# A nanobody against an actinomycete response regulator

The target, a response regulator transcription factor from Actinomycetes, or possibly one domain of it: MTSGRRVVAPDVALLVSAGSPSPFTPREAEILAPAAEGEGPAETAGRLHLSTGTVRNHLLAAVQKTGARNRLDAIRIARRKGWL

The starting nanobody: EVQLVESGGGLVQAGGSLRLSCVASGIIVSENELAWYRQPPGNERDWVATIWGDTLEYADSVKGRFTVSRDNAKNTLYLQMNSLEPEDTATYYCWDDYDGIWGQGTLVTVSS

A model of the two together, with the target as the first chain:
């Protein structure tokens, strides 16, 4: 990729993400990404200097915003939509 | 079909105690990650506690006052709530994370 804006693979991936904005707040995205890699809520809380309850509540919000059944389903939906 | 049915809610004065039950069917409570959430009037659901295997986690606001336990023979999850405060007033829900199933909720009202 060159330094220009119109570069190949990353721009294509962005376009494929369907041009719909992510429904996640920055904090929700910051919490959901580690969860997608298998990190537990308590571990994420420690790394981000949050309470475990804050992390679990944000994960629930992400589940609700994606219309998912649970955390794993929310992660699958978010990846398919390009929101992670 | 998975079902969770909460009971044991009611009106209690501050400082009092209640024990909530969540009777499960279609799952085995000792094998699933189960949690208690609560929804104060006009607010979002708020995590209270989680149990899976031998692991127990509690929200900071309830540590030392609430205890989660289960009775495998009755396939039932319990939440023992002691030293109740008006801020504990909420509808309490049992949650099965794997199946994405909520119970119907049981209302706890703590009067001052």
């Amino acid at each position: 990729m060159t330094s220009g804006r119109r570069v190949v693979a990353p721009d294509v991936a962005l376009l494929v993400s369907a041009g719909s904005p992510s429904p996640f707040t920055p904090r929700e995205a910051e919490i959901l990404a580690p969860a997608a890699e298998g990190e537990g809520p308590a571990e994420t809380a420690g790394r981000l200097h949050l309470s475990t309850g804050t992390v679990r509540n944000h994960l629930l919000a992400a589940v609700q915003k994606t219309g998912a059944r649970n955390r794993l389903d929310a992660i699958r939906i978010a990846r398919r939509k390009g929101w992670l | 079909e998975v079902q969770l049915v909460e009971s044991g809610g009611g009106l209690v004065q501050a400082g009092g105690s209640l024990r909530l039950s969540c009777v499960a069917s279609g799952i085995i409570v000792s094998e699933n990650e189960l949690a208690w959430y609560r929804q104060p009037p006009g607010n979002e659901r708020d995590w209270v506690a989680t149990i899976w295997g031998d692991t127990l986690e509690y929200a900071d606001s309830v540590k030392g006052r609430f205890t989660v336990s289960r009775d495998n023979a009755k396939n039932t999850l319990y939440l023992q709530m002691n030293s109740l405060e008006p801020e504990d007033t909420a509808t309490y829900y049992c949650w099965d994370d794997y199946d994405g199933i909520w119970g119907q909720g049981t209302l706890v009202t703590v009067s001052s």

The site comprised the target's helical residues A42, T52, G53, R56, N57, L60 and R71, together with S51, R69 and N70 in loops. Numbering runs sequentially along each chain, without an antibody scheme. All structures and binding effects here were predicted, not measured.

Each mutant was built on the best design so far, the template, and compared with it. The first template was the starting nanobody, which had no reliable position on the target.

## 1. T50D and D99G

Were the binder to take on T50D and D99G, the predicted result would be a loss of binding. The changes added a carboxylate to CDR2 and removed one from CDR3. Neither design docked convincingly, so no contacts could explain the difference, and the template stayed.

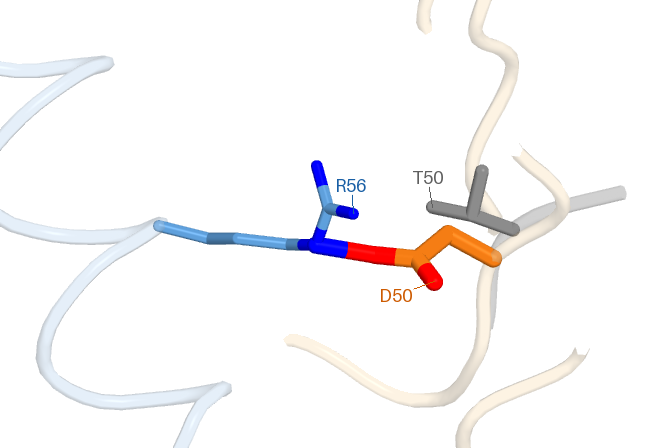
Binder change T50D with target R56, showing the old side chain in gray, the new one in orange and the target in blue. The close-ups each come from a single predicted structure, whose polar contacts are dashed; some don't hold up in repeat predictions, and the text doesn't count them.

## 2. I28T and Y98D

For I28T and Y98D, the computed call was that binding went up. A defined pose appeared, with the backbone of CDR3 residue D98 hydrogen bonded to target N70, while T28 in CDR1 made no lasting contact. Elsewhere on the binder, E33 formed salt bridges with target R56 and R71, E57 with R56, and D97 with R71. Extra negative charge may have suited this basic surface, though the two changes were not separated. This mutant became the template.

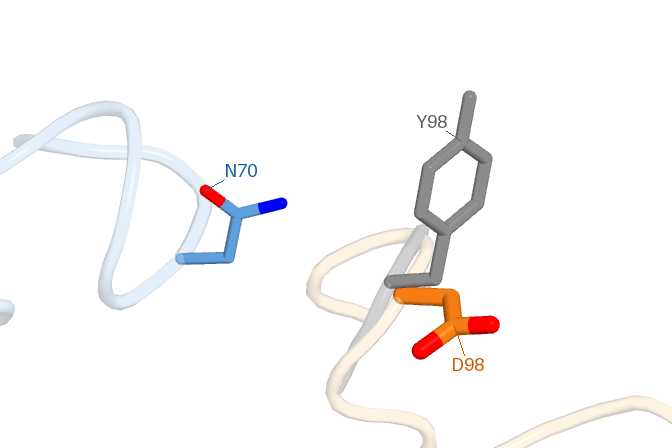
Binder change Y98D with target N70.

## 3. T50L, E57D and D97N

Following T50L, E57D and D97N, the target was predicted to be bound far worse than by the template. In CDR2, T50 had rested against target R56 and E57 had paired with its charge, while D97 in CDR3 had paired with R71. The mutant could no longer be placed reliably. Shortening one acid and neutralizing the other plausibly weakened the hold on both arginines.

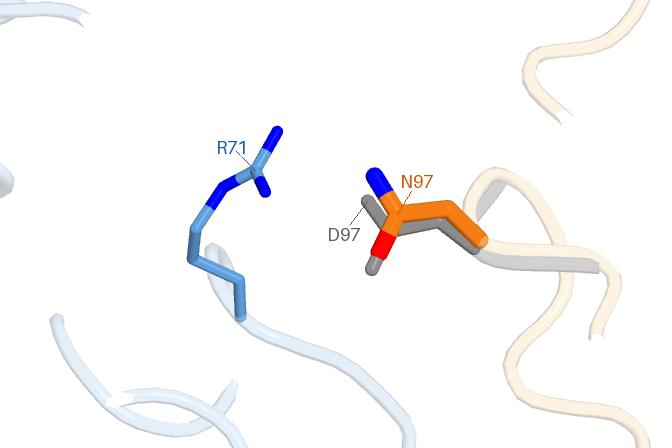
Binder change D97N with target R71, the mutant laid onto the template's pose.

## 4. E57L and D97E

With E57L and D97E, the modelled binder held the target less firmly, and its pose became uncertain. Leucine could not replace the salt bridge from binder E57 to target R56. Glutamate at 97 kept the charge that had faced target R71, on a longer arm. The lost CDR2 charge was the more obvious suspect, but the changes came together.

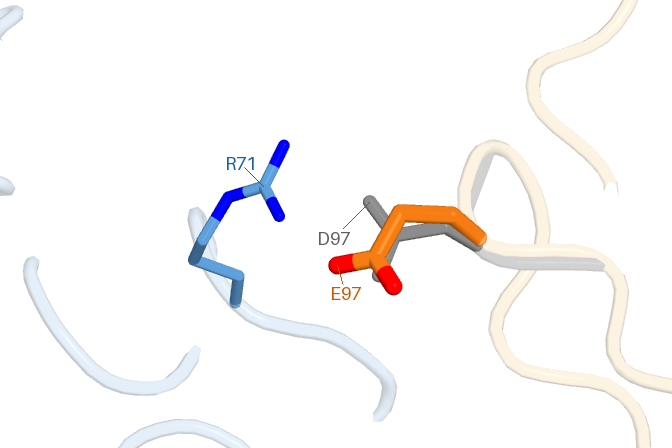
Binder change D97E with target R71, the mutant laid onto the template's pose.

## 5. D99L and G100A

Taking on D99L and G100A brought a large predicted loss of binding. These CDR3 positions had only grazed target R69 and N70, yet the defined pose vanished. Such light contacts explained little. Perhaps the loop needed the acid's charge, or the backbone freedom peculiar to glycine.

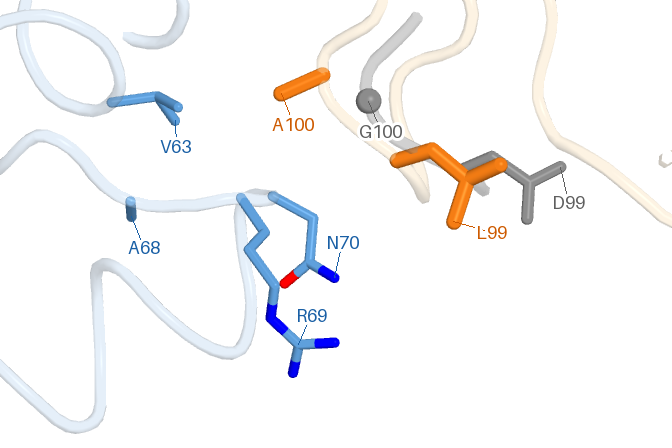
Binder changes D99L and G100A with target V63, A68, R69 and N70.

## 6. E33D, D97G and G100S

The prediction for E33D, D97G and G100S was that binding went down. E33 in CDR1 had spanned target R56 and R71, and binder D97 had engaged R71 and N70. No dependable pose remained. A shorter acid at 33 and no side chain at 97 may have left R71 without a partner, although the loss of G100 could also have contributed.

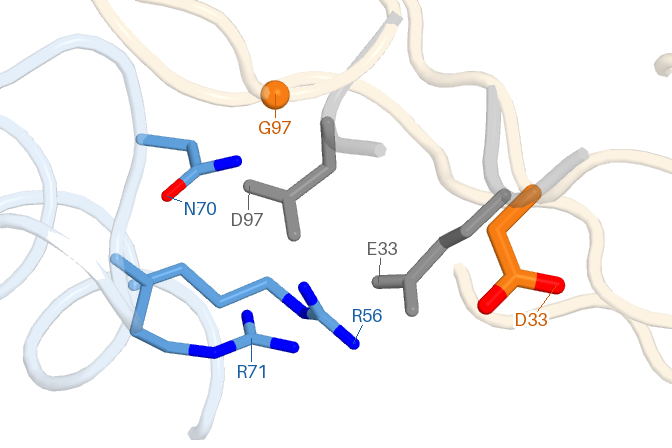
Binder changes E33D and D97G with target R56, N70 and R71, the mutant laid onto the template's pose.

## 7. D99H and G100Y

After D99H and G100Y, the target was expected to be bound much more weakly. Rings replaced the two small residues that had skimmed target R69 and N70, and the docking became unreliable. The added bulk may have disturbed CDR3 next to the binder's D97 and D98.

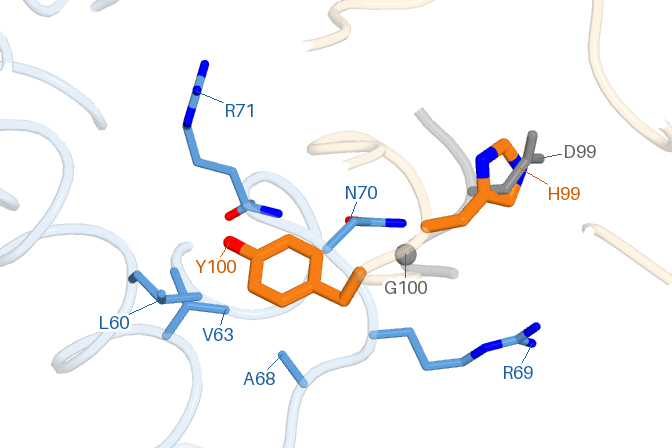
Binder changes D99H and G100Y with target L60, V63, A68, R69, N70 and R71.

## 8. T50V, E57H and G100A

With T50V, E57H and G100A, the binder's predicted hold was far weaker. Valine kept the shape of T50, which had lain against target R56, but lacked its hydroxyl. Histidine removed the charge through which binder E57 had paired with the same arginine. With G100 also replaced, the loss of a settled pose could not be assigned to one change.

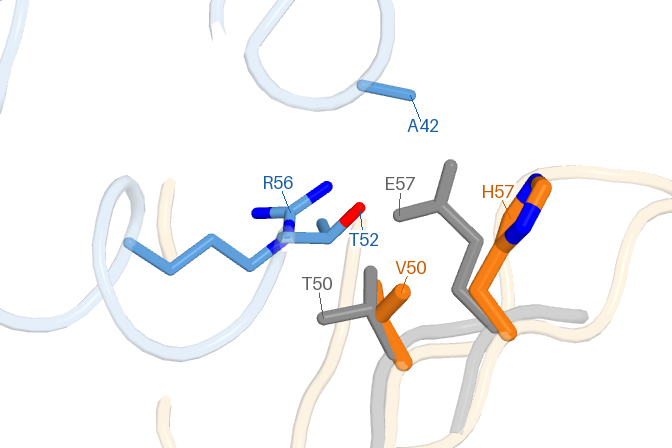
Binder changes E57H and T50V with target A42, T52 and R56, the mutant laid onto the template's pose.

## 9. E33V, D98E and G100R

Giving the binder E33V, D98E and G100R resulted in a large computed loss of binding, with no clear pose. Valine could not reproduce E33's salt bridges to target R56 and R71, and the new arginine put positive charge where G100 had bordered target R69. Both seemed likelier causes than D98E, which kept the charge at a position that had bonded to target N70 through its backbone.

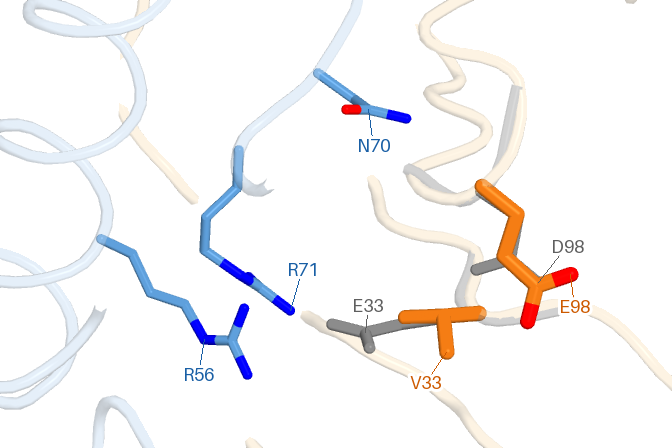
Binder changes D98E and E33V with target R56, N70 and R71, the mutant laid onto the template's pose.

## 10. E33M and D99E

For E33M and D99E, predicted binding was down, and the placement was again uncertain. Methionine has roughly glutamate's reach but cannot form salt bridges with target R56 and R71, whereas D99E preserved an acid at the edge of the site. This suggested that length alone was not enough at binder position 33.

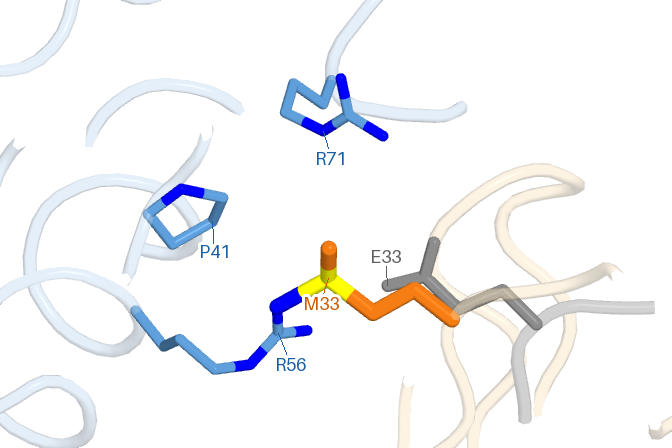
Binder change E33M with target P41, R56 and R71.

## 11. T50N, D99R and G100K

Following T50N, D99R and G100K, the target was bound far worse in the model. Asparagine replaced the threonine against target R56, and two long cations replaced the residues that had brushed R69 and N70. No convincing pose survived. Repulsion from the target's arginines was a reasonable inference, though uncharged replacements at 99 and 100 had also fared badly.

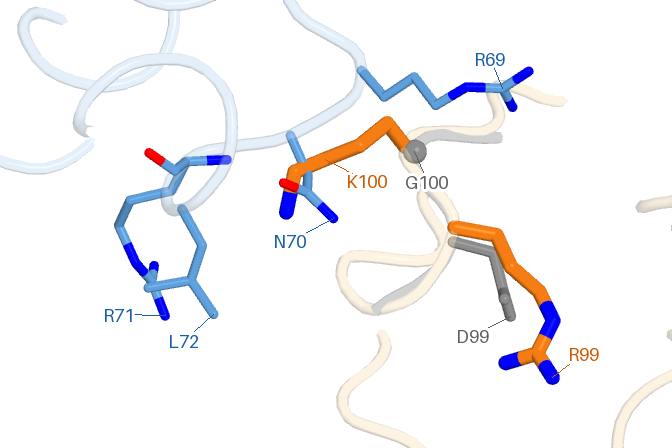
Binder changes D99R and G100K with target R69, N70, R71 and L72, the mutant laid onto the template's pose.

## 12. T50D and E57Y

With T50D and E57Y, the binder was predicted to hold the target less firmly. Both CDR2 positions had contacted target R56, and the mutant in effect moved the acid from 57 to 50. It did not dock reliably, which hinted that the position of the charge mattered as well as its presence.

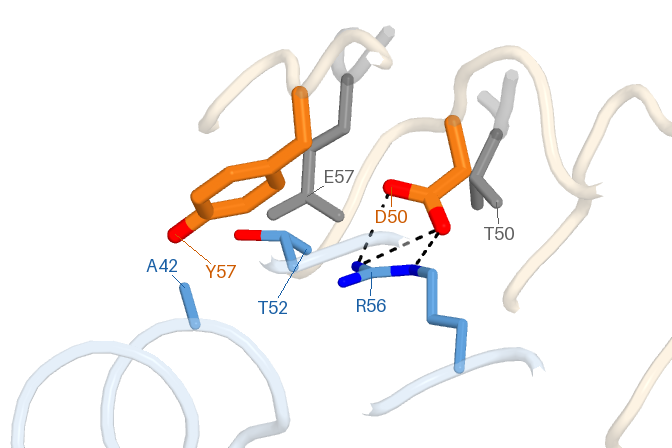
Binder changes E57Y and T50D with target A42, T52 and R56.

## 13. L34M, W52Q and D97E

Taking on L34M, W52Q and D97E brought a large predicted improvement in binding. Like D97, binder E97 formed a salt bridge with target R71 and a backbone hydrogen bond to N70. It also lay against R71 and hydrogen bonded to that residue's backbone, presumably thanks to its extra methylene. Binder positions 34 in CDR1 and 52 in CDR2 had no persistent target contact before or after.

The contacts pointed to E97, but indirect help from the other changes could not be excluded. D97E had also appeared in mutant 4, which lacked the binder's E57 salt bridge and lost ground. All three changes entered the new template.

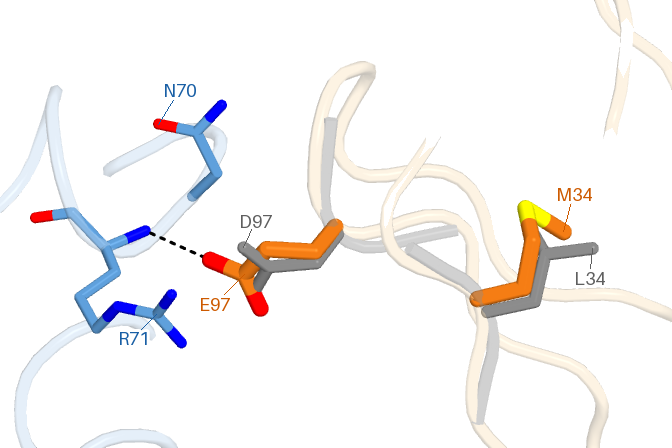
Binder changes D97E and L34M with target N70 and R71.

## 14. E33Y and G100L

The computed call for E33Y and G100L was that binding went sharply down. Tyrosine removed the charge shared between target R56 and R71, and leucine added bulk where glycine had just reached R69 and N70. Even with binder E97 present, the pose became unreliable.

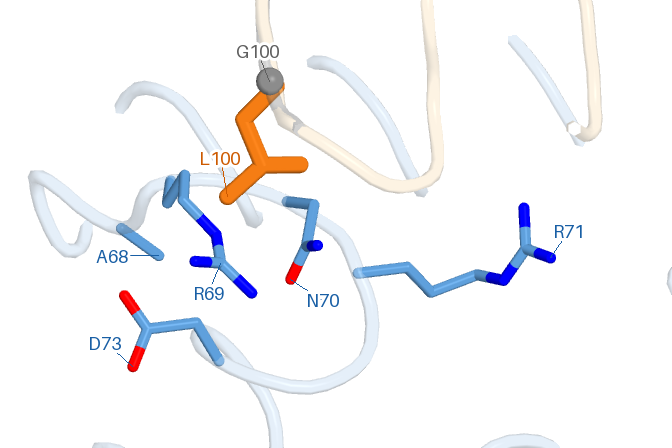
Binder change G100L with target A68, R69, N70, R71 and D73, the mutant laid onto the template's pose.

## 15. T28I, M34L and D98Y

Following T28I, M34L and D98Y, all returns to the starting sequence, the target was predicted to be bound worse than by the template. The binder still docked, and Y98 kept the backbone hydrogen bond to target N70, so that bond did not require aspartate. Positions 28 and 34 still made no sustained contact. The contacts therefore did not explain the decline, which may have reflected lost charge or altered loop conformation.

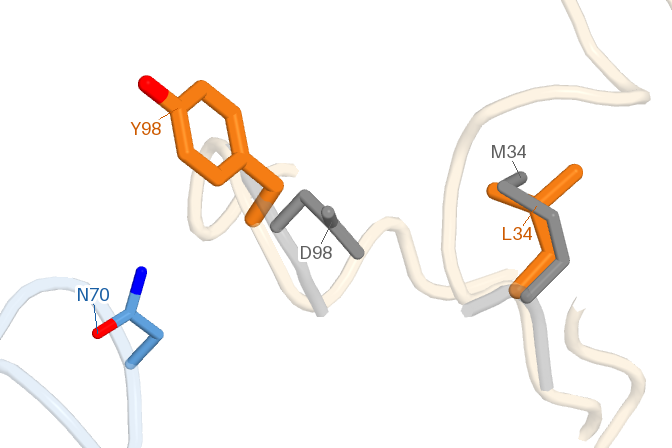
Binder changes D98Y and M34L with target N70.

## 16. E33P, T50L and G100R

With E33P, T50L and G100R, the modelled binder held the target far less firmly and had no settled position. Proline removed E33's salt bridges and constrained CDR1, leucine enlarged the residue against target R56, and arginine brought like charge toward target R69. Any of these could have been responsible.

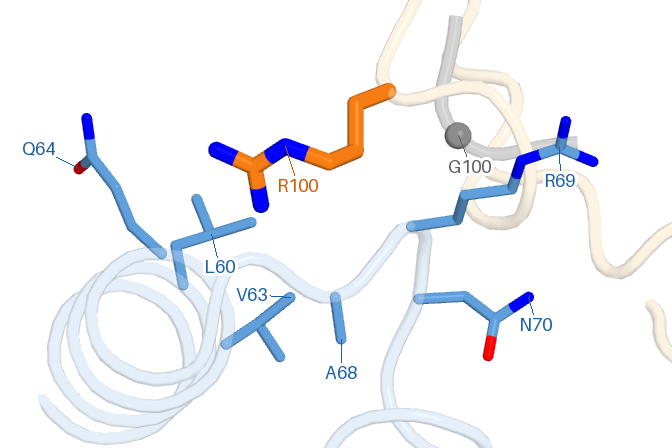
Binder change G100R with target L60, V63, Q64, A68, R69 and N70.

## 17. E33Q, T50L and D99E

Adopting E33Q, T50L and D99E led to a large predicted loss of binding. A pose persisted, but binder Q33 only grazed target R56 and R71, L50 made only glancing contact with R56, and E99 merely brushed R69. The hydrogen bond from framework D46 to target N57 also disappeared. Glutamine is nearly glutamate's shape, so the missing salt bridges argued for charge at 33, though L50 may have helped loosen the interface.

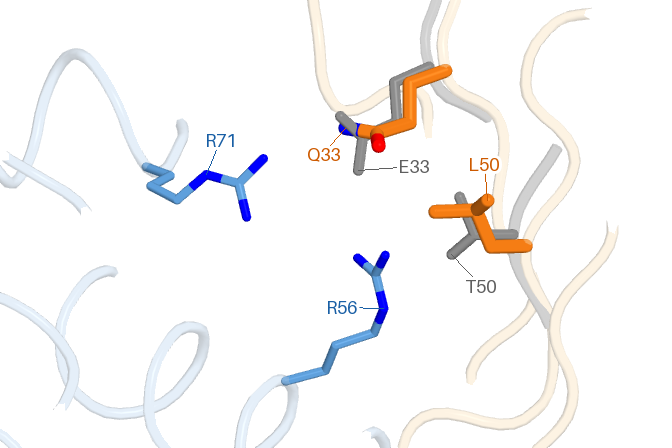
Binder changes E33Q and T50L with target R56 and R71.

## The final design

The best design was mutant 13, carrying I28T, L34M, W52Q, D97E and Y98D. It had a well-defined modelled interface and was predicted to bind far better than the start.

Its sequence: EVQLVESGGGLVQAGGSLRLSCVASGITVSENEMAWYRQPPGNERDWVATIQGDTLEYADSVKGRFTVSRDNAKNTLYLQMNSLEPEDTATYYCWDEDDGIWGQGTLVTVSS

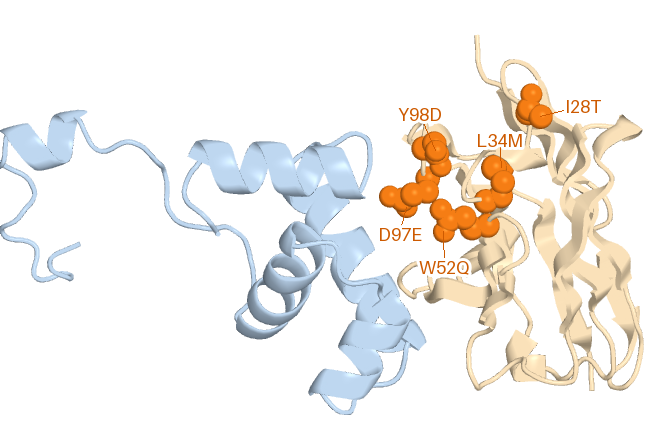
The final complex, with the target in pale blue, the binder in pale orange and side chains that differ from the start as orange spheres.

## What this target wants

The predictions favored acids arranged around target R56 and R71: binder E33 reaching both, E57 pairing with R56, and E97 engaging the side chain and backbone of R71. They also favored a compact threonine at 50 against R56, and a CDR3 whose backbone at 97 and 98 could hydrogen bond to target N70.

The framework supplied the rest of the modelled interface, although these residues were never varied. Binder Y37 and W102 set their aromatic rings against target L60. Binder W47 covered target T52, G53 and R56 and bonded through its backbone to N57, which also hydrogen bonded to binder D46.

The predictions disfavored shortening or neutralizing binder E33 and E57, and replacing T50, D99 or G100, with bulky or basic residues at 99 and 100 faring especially badly. T28, M34, Q52 and D98 belonged to the favored combination without a clear side-chain role at the interface. Since every mutant combined changes, these preferences are inferred from patterns across the run rather than from any isolated substitution.